# Reading a toxin's surface: what does it ask of a binder?

The surface to be covered is a patch of strands edged by a short stretch of helix and a loop near the chain's end. It is rich in arginine, with oily and aromatic side chains set among the positive charges. It belongs to a RelE/ParE family toxin from Gammaproteobacteria, the toxin half of a toxin-antitoxin pair. The binder is a 94-residue helical minibinder.

Target sequence: MAKYRVTICRSARKELEQLDPMILERIFPKIEALAENPYPPGCLKIQGQKNLWRIRVGDYRVIYSVSEEEKWVDIIAVRHRSKAYRF

Starting binder sequence: SELERLYRRVERLRRKAEAGEASDAEIEDFDDLLIVLATRMTEEFEARGYAGAGLVREGARLLEALPDDPESRKRVIREALRLFREALEEAAAQ

On the target, Arg54, Arg56, Arg61 and Arg79 lie on strands, Arg10 on a helix, and Tyr85 and Phe87 in the loop. The binder's helix 2 crosses the middle of this patch, with helices 1 and 4 near the loop. Every structure and every verdict below is computed; nothing has been measured.

## 1. Glu43 to Lys, Glu46 to Met

What happens when two acids on helix 2 are replaced? In the starting design, binder Glu43 rests against target Cys9, and Glu46 forms a salt bridge with target Arg10.

Result: This variant is less likely to bind, by the model, so the start remains the running best. Neither Lys43 nor Met46 keeps a lasting contact with the target. Met46 cannot pair with Arg10's charge, which probably hurts, but the two substitutions are not separated.

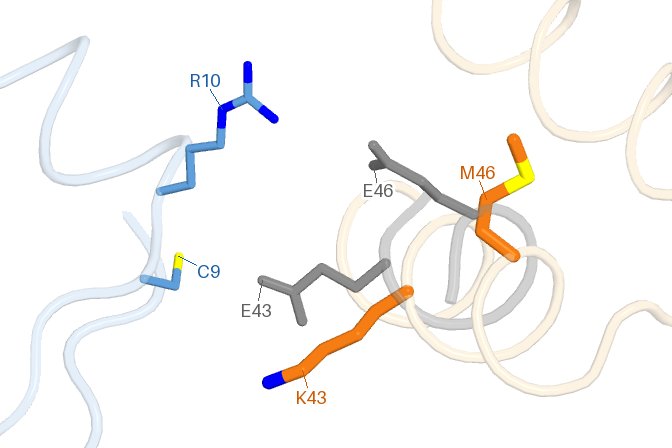
Glu43 to Lys and Glu46 to Met near target Cys9 and Arg10, with the old side chains gray, the new ones orange and the target's residues blue. Throughout, dashed lines are the polar contacts of just the one model drawn; the text follows the consensus of the predictions, so the two can differ.

## 2. Ala22 to Val, Ile35 to Phe, Arg73 to Lys

Can bulk be added at two positions while a positive charge is kept at a third? Binder Ala22, in a loop, has no lasting target contact. Ile35, on helix 2, lies against target Arg79, and Arg73, on helix 4, hydrogen-bonds to the backbone of target Ala84.

Result: By the model, binding is less likely, and the running best is unchanged. Phe35 still meets Arg79 and Val22 still meets nothing, while Lys73 loses its partner. The contacts do not show which substitution matters most.

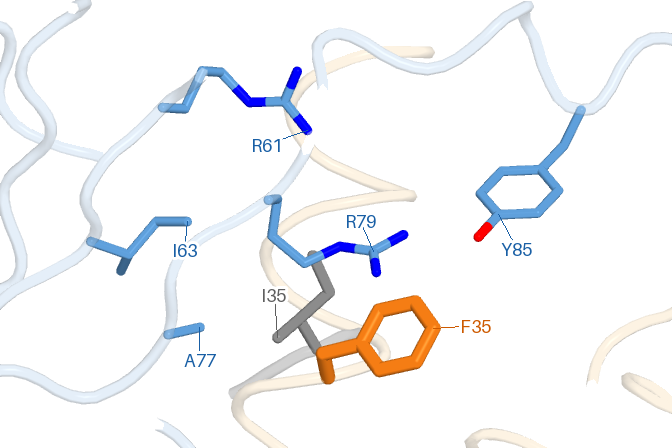
Ile35 to Phe, with target Arg61, Ile63, Ala77, Arg79 and Tyr85.

## 3. Phe30 to Ile, Asp31 to Ser, Ile35 to Met

How much does helix 2 depend on its exact side chains? Binder Phe30 sits against target Tyr85, Asp31 only grazes Arg61, Ala84 and Tyr85, and Ile35 lies against Arg79.

Result: The model again calls the variant less likely to bind, and nothing is carried forward. Yet Ser31 gains a hydrogen bond to the backbone of Tyr85, and Met35 reaches both Arg79 and Tyr85. Ile30 swaps Tyr85 for Phe87. These contacts do not explain the drop.

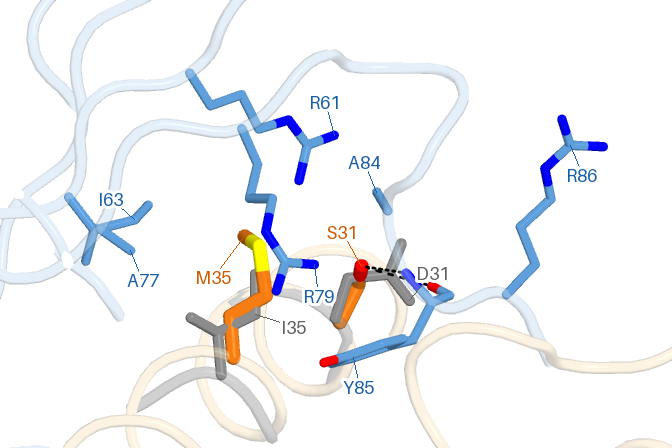
Asp31 to Ser and Ile35 to Met, with target Arg61, Ile63, Ala77, Arg79, Ala84, Tyr85 and Arg86.

## 4. Glu28 to Arg, Glu43 to Ile, Arg73 to Tyr

What if an acid facing arginines becomes an arginine itself? Binder Glu28 forms salt bridges with target Arg54 and Arg56. Glu43 touches Cys9, and Arg73 hydrogen-bonds to the backbone of Ala84.

Result: This variant is much less likely to bind, by the model, and is set aside. It gives no reliable placement on the target, so there are no new contacts to read. Arg28 would bring like charge towards Arg54 and Arg56, a plausible cause, though the other two substitutions may share the blame.

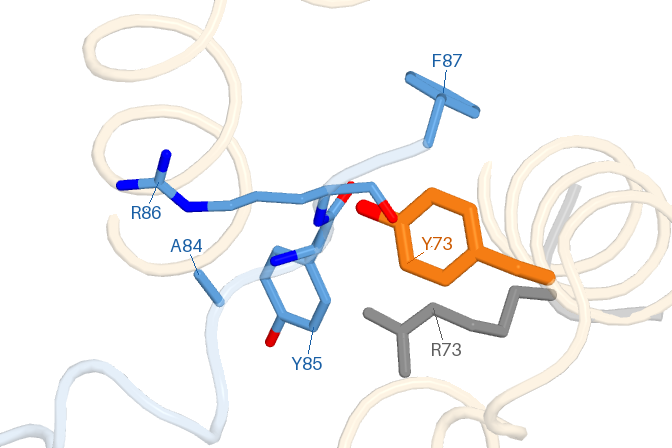
Arg73 to Tyr, laid onto the earlier design's pose, with target Ala84, Tyr85, Arg86 and Phe87.

## 5. Arg9 to Ser, Asp31 to Asn, Ile35 to Thr

Do small polar side chains suit these places? Binder Arg9, on helix 1, skims target Gln47, Gly48 and Gln49. Asp31 grazes Arg61, Ala84 and Tyr85, and Ile35 rests on Arg79.

Result: More likely to bind, by the model, this variant becomes the running best, and all three substitutions carry forward. Ser9 hydrogen-bonds to Gln49, Asn31 to the backbone of Tyr85, and Thr35 to Arg79. The added polar contacts may help together. Ser31 made a similar bond in a less favored variant, so that bond alone is not enough.

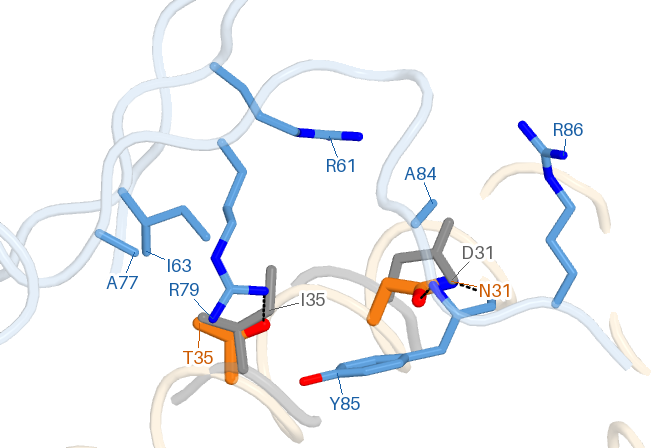
Asp31 to Asn and Ile35 to Thr, with target Arg61, Ile63, Ala77, Arg79, Ala84, Tyr85 and Arg86.

## 6. Arg73 to Met

Is the charge at binder position 73 needed? In the running best, Arg73 lies against target Arg86 and hydrogen-bonds to its backbone.

Result: The model sees binding as about equally likely, and Arg73 stays. Met73 loses the hydrogen bond but touches Tyr85 as well as Arg86. Added nonpolar contact may offset the lost polar one.

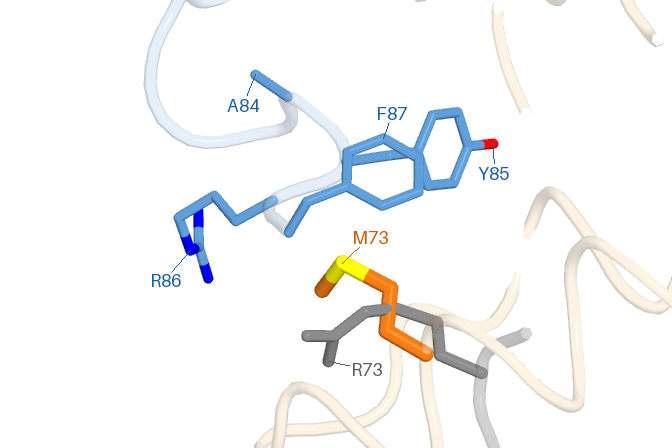
Arg73 to Met, with target Ala84, Tyr85, Arg86 and Phe87.

## 7. Asn31 to Ile, Leu33 to Asp, Ala53 to Ile

What if polar and oily residues trade character along helix 2? Binder Asn31 touches target Ala84 and Tyr85 and hydrogen-bonds to the backbone of Tyr85. Leu33 nestles against Ile46 and Gln49. Ala53, on helix 3, has no lasting target contact.

Result: Binding becomes much less likely, by the model, and the running best holds. The pose is too uncertain to yield contacts. Asp33 would set a charge beside oily Ile46, a likely penalty, but the three substitutions came as a set.

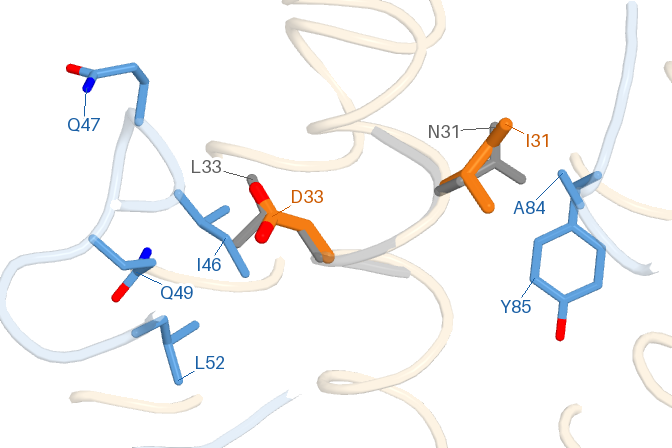
Asn31 to Ile and Leu33 to Asp, laid onto the earlier design's pose, with target Ile46, Gln47, Gln49, Leu52, Ala84 and Tyr85.

## 8. Leu34 to Tyr, Leu66 to Phe

Does target Tyr85 welcome more aromatic company? Binder Leu34, on helix 2, and Leu66, in a loop, both rest against it.

Result: This variant is neither more nor less likely to bind, by the model, so both leucines stay. Tyr34 keeps Tyr85, and Phe66 spreads over Lys83, Ala84 and Tyr85. Elsewhere, Leu6 loses Gln49 and Arg14 loses Phe87, which may cancel the gain.

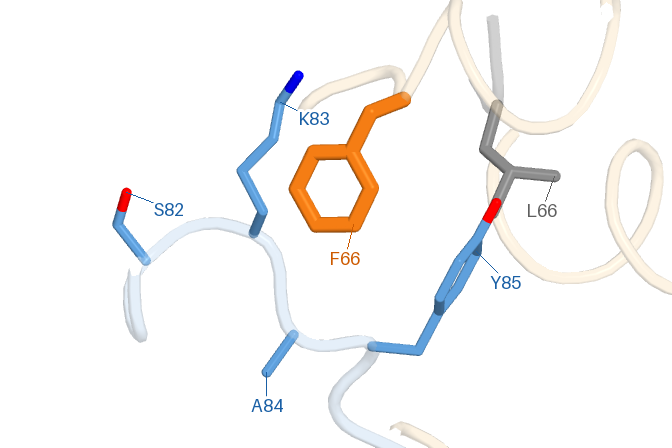
Leu66 to Phe, with target Ser82, Lys83, Ala84 and Tyr85.

## 9. Glu46 to Gln

Must the partner of target Arg10 carry a charge? Binder Glu46 holds Arg10 through a salt bridge.

Result: By the model, the likelihood of binding hardly moves, and Glu46 is retained. Gln46 hydrogen-bonds to Arg10, so a neutral polar contact seems able to stand in for the charged one.

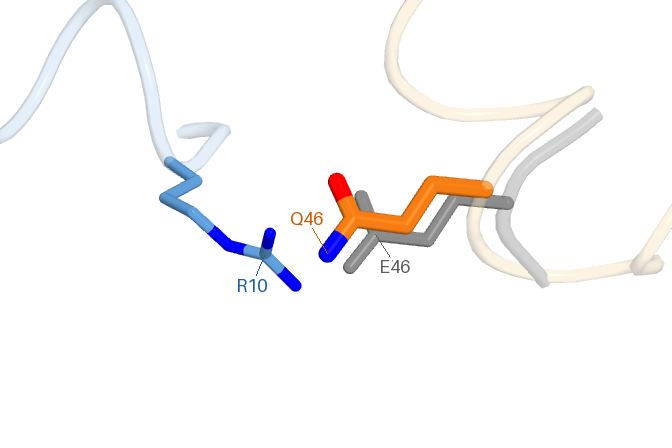
Glu46 to Gln, with target Arg10.

## 10. Asp29 to Leu, Lys74 to Arg

Can binder Asp29 give up its charge? It touches target Ile46 and Gln47 and forms a salt bridge with Arg54. Lys74, on helix 4, lies along Phe87.

Result: The variant is about as likely to bind as before, by the model, and neither substitution is kept. Leu29 retains only Gln47, while Arg74 retains Phe87. Asp32 gains contact with Arg54, which may soften the loss of Asp29's charge.

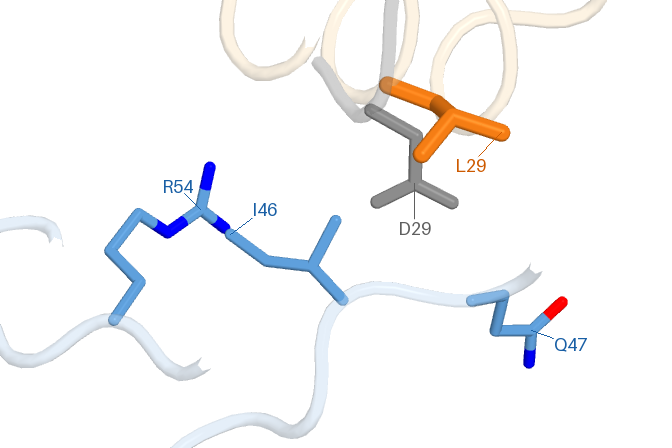
Asp29 to Leu, with target Ile46, Gln47 and Arg54.

## 11. Ala17 to Leu

Is there room for a larger oily side chain on helix 1? Binder Ala17 touches target Phe87.

Result: Binding is no more and no less likely, by the model, so Ala17 remains. Leu17 reaches Tyr85 as well as Phe87, as its greater size would allow, but the wider contact brings no predicted gain.

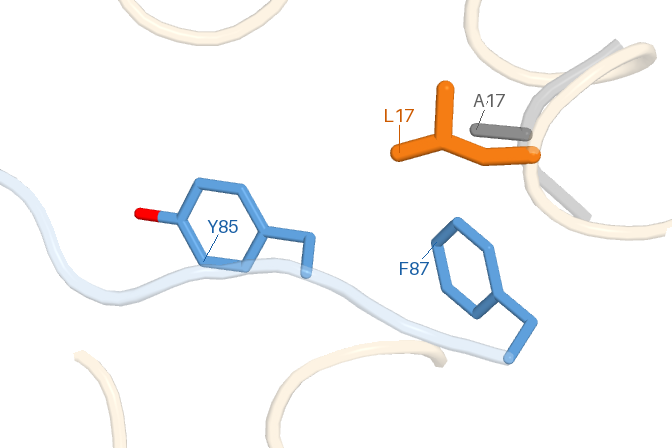
Ala17 to Leu, with target Tyr85 and Phe87.

## 12. Asp29 to Asn, Arg40 to Tyr

What if two charged residues on helix 2 turn neutral but stay polar? Binder Asp29 touches target Ile46 and Gln47 and pairs with Arg54. Arg40 hydrogen-bonds to Ser65, pairs with Asp74 and lies against Ile76.

Result: This variant is more likely to bind, by the model; it becomes the running best, carrying both substitutions forward. Asn29 hydrogen-bonds to the backbone of Gln47, and Tyr40 keeps Ile76. Nearby, Glu43 gains a hydrogen bond to the backbone of Ser11. These polar contacts may repay the lost salt bridges, but the pair cannot be split.

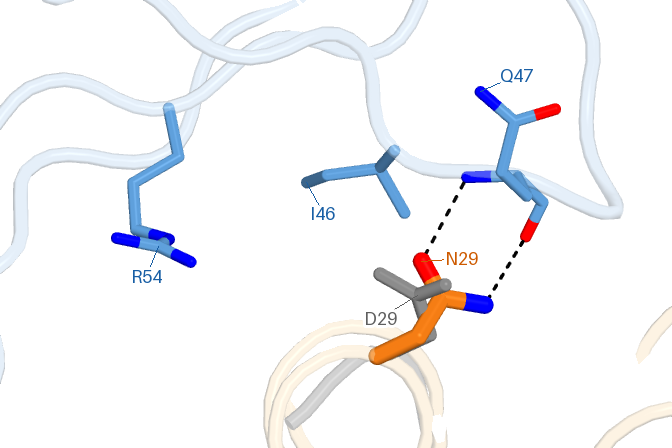
Asp29 to Asn, with target Ile46, Gln47 and Arg54.

## 13. Lys74 to Arg

Taken alone, does this exchange of one positive residue for another matter? Binder Lys74 lies along target Phe87.

Result: The model rates binding as about equally likely, and Lys74 stays. Arg74 keeps the Phe87 contact, in line with its similar charge and length.

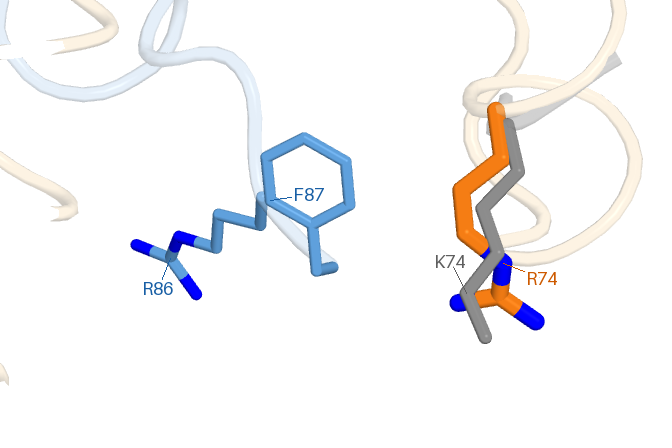
Lys74 to Arg, with target Arg86 and Phe87.

## 14. Arg73 to His

Could a smaller ring serve at binder position 73? Arg73 lies against target Arg86 and hydrogen-bonds to its backbone.

Result: Binding is more likely, by the model, and His73 joins the running best. As the only substitution, it earns the credit. His73 makes the same two contacts as Arg73, so these do not explain the gain; a new salt bridge between binder Glu64 and target Arg79 may contribute.

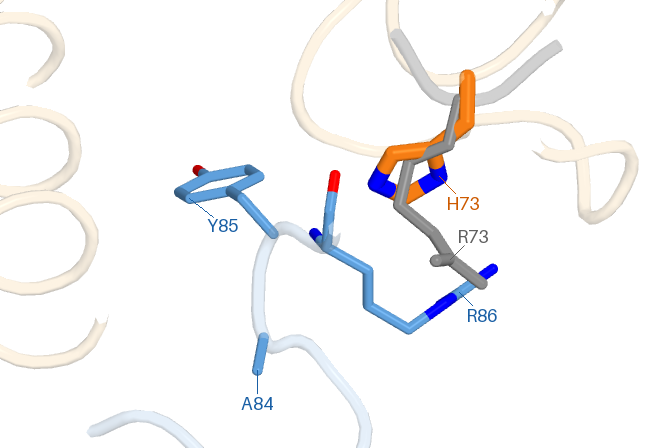
Arg73 to His, with target Ala84, Tyr85 and Arg86.

## 15. Phe30 to Gln, Val36 to Glu

Can helix 2 trade oily side chains for polar ones? Binder Phe30 sits against target Tyr85 and Phe87, and Val36 against Leu52.

Result: The variant is much less likely to bind, by the model, and the running best stands. Gln30 loses Tyr85. Glu36 gains a hydrogen bond to Gln49 but sets a charge beside Leu52. Lost oily contact is a likely cause, with the two shares unknown.

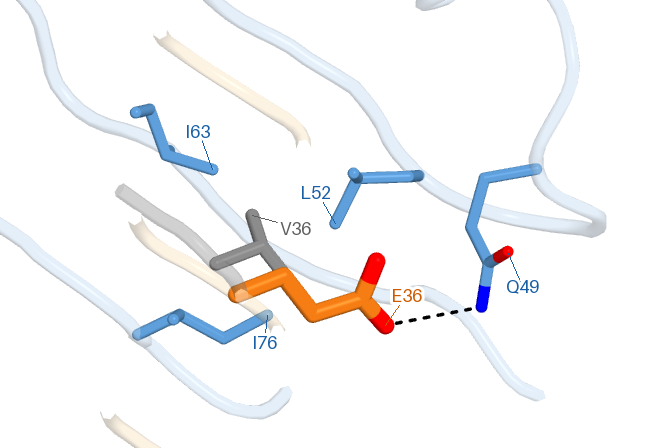
Val36 to Glu, with target Gln49, Leu52, Ile63 and Ile76.

## 16. Glu18 to Gln

Does the charge on binder Glu18, which rests against target Phe87, count for much?

Result: By the model, binding is as likely as before, and Glu18 stays. Gln18 only brushes Phe87, while Ser9 gains a hydrogen bond to the backbone of Gly48. The charge appears to matter little here.

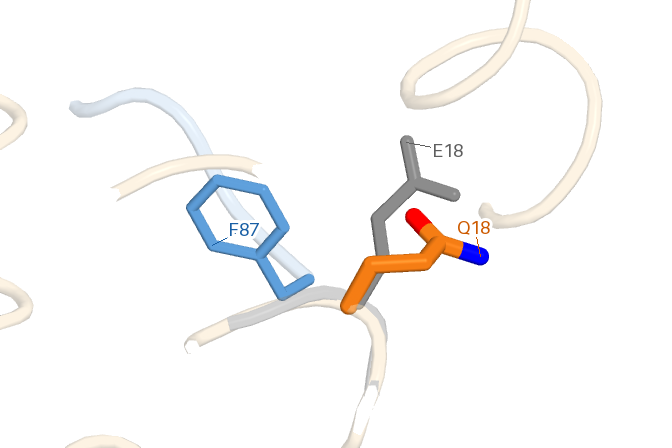
Glu18 to Gln, with target Phe87.

## What this target wants

The overall best is the variant with His73, which also carries Ser9, Asn29, Asn31, Thr35 and Tyr40. The model rates it far more likely to bind than the start.

Final binder sequence: SELERLYRSVERLRRKAEAGEASDAEIENFNDLLTVLATYMTEEFEARGYAGAGLVREGARLLEALPDDPESHKRVIREALRLFREALEEAAAQ

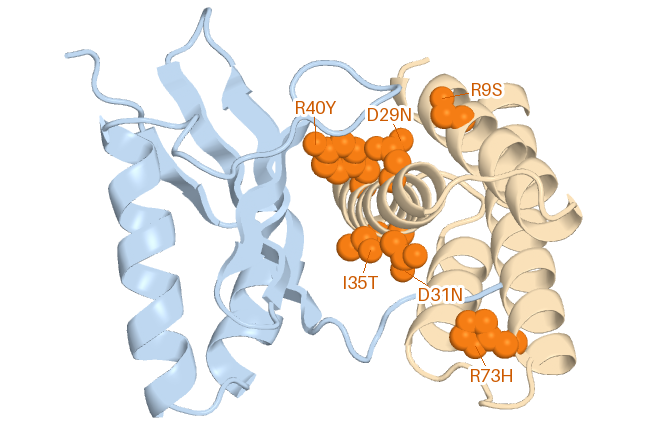
The whole final complex, with the target pale blue, the binder pale orange and the side chains that differ from the start as orange spheres.

The predictions favor a helix 2 that mixes acids with oily residues. Binder Glu28 and Asp32 face the target's Arg54, Arg56 and Arg61, and acids suit that ground. Position 46 wants a polar partner for Arg10, either Glu or Gln. Glu43 is best left alone, since both variants that replaced it fared worse, though never by that change alone.

Oily side chains belong at positions 30, 33 and 36, against Tyr85, Phe87, Ile46 and Leu52. Phe30 looks better than Ile or Gln, although each was tried only in company. Asn29, Asn31 and Thr35 sit in favored combinations, while bulkier Phe or Met at 35 appeared only in weaker ones. At 73, His is the clearest single gain, and Met merely matches Arg.

Some places are forgiving: Ala or Leu at 17, Glu or Gln at 18, Lys or Arg at 74. What the predictions advise against is positive charge facing the target's arginines, and acids set among its oily residues. More contact is not always better, either: several variants gained contacts without any predicted gain in binding.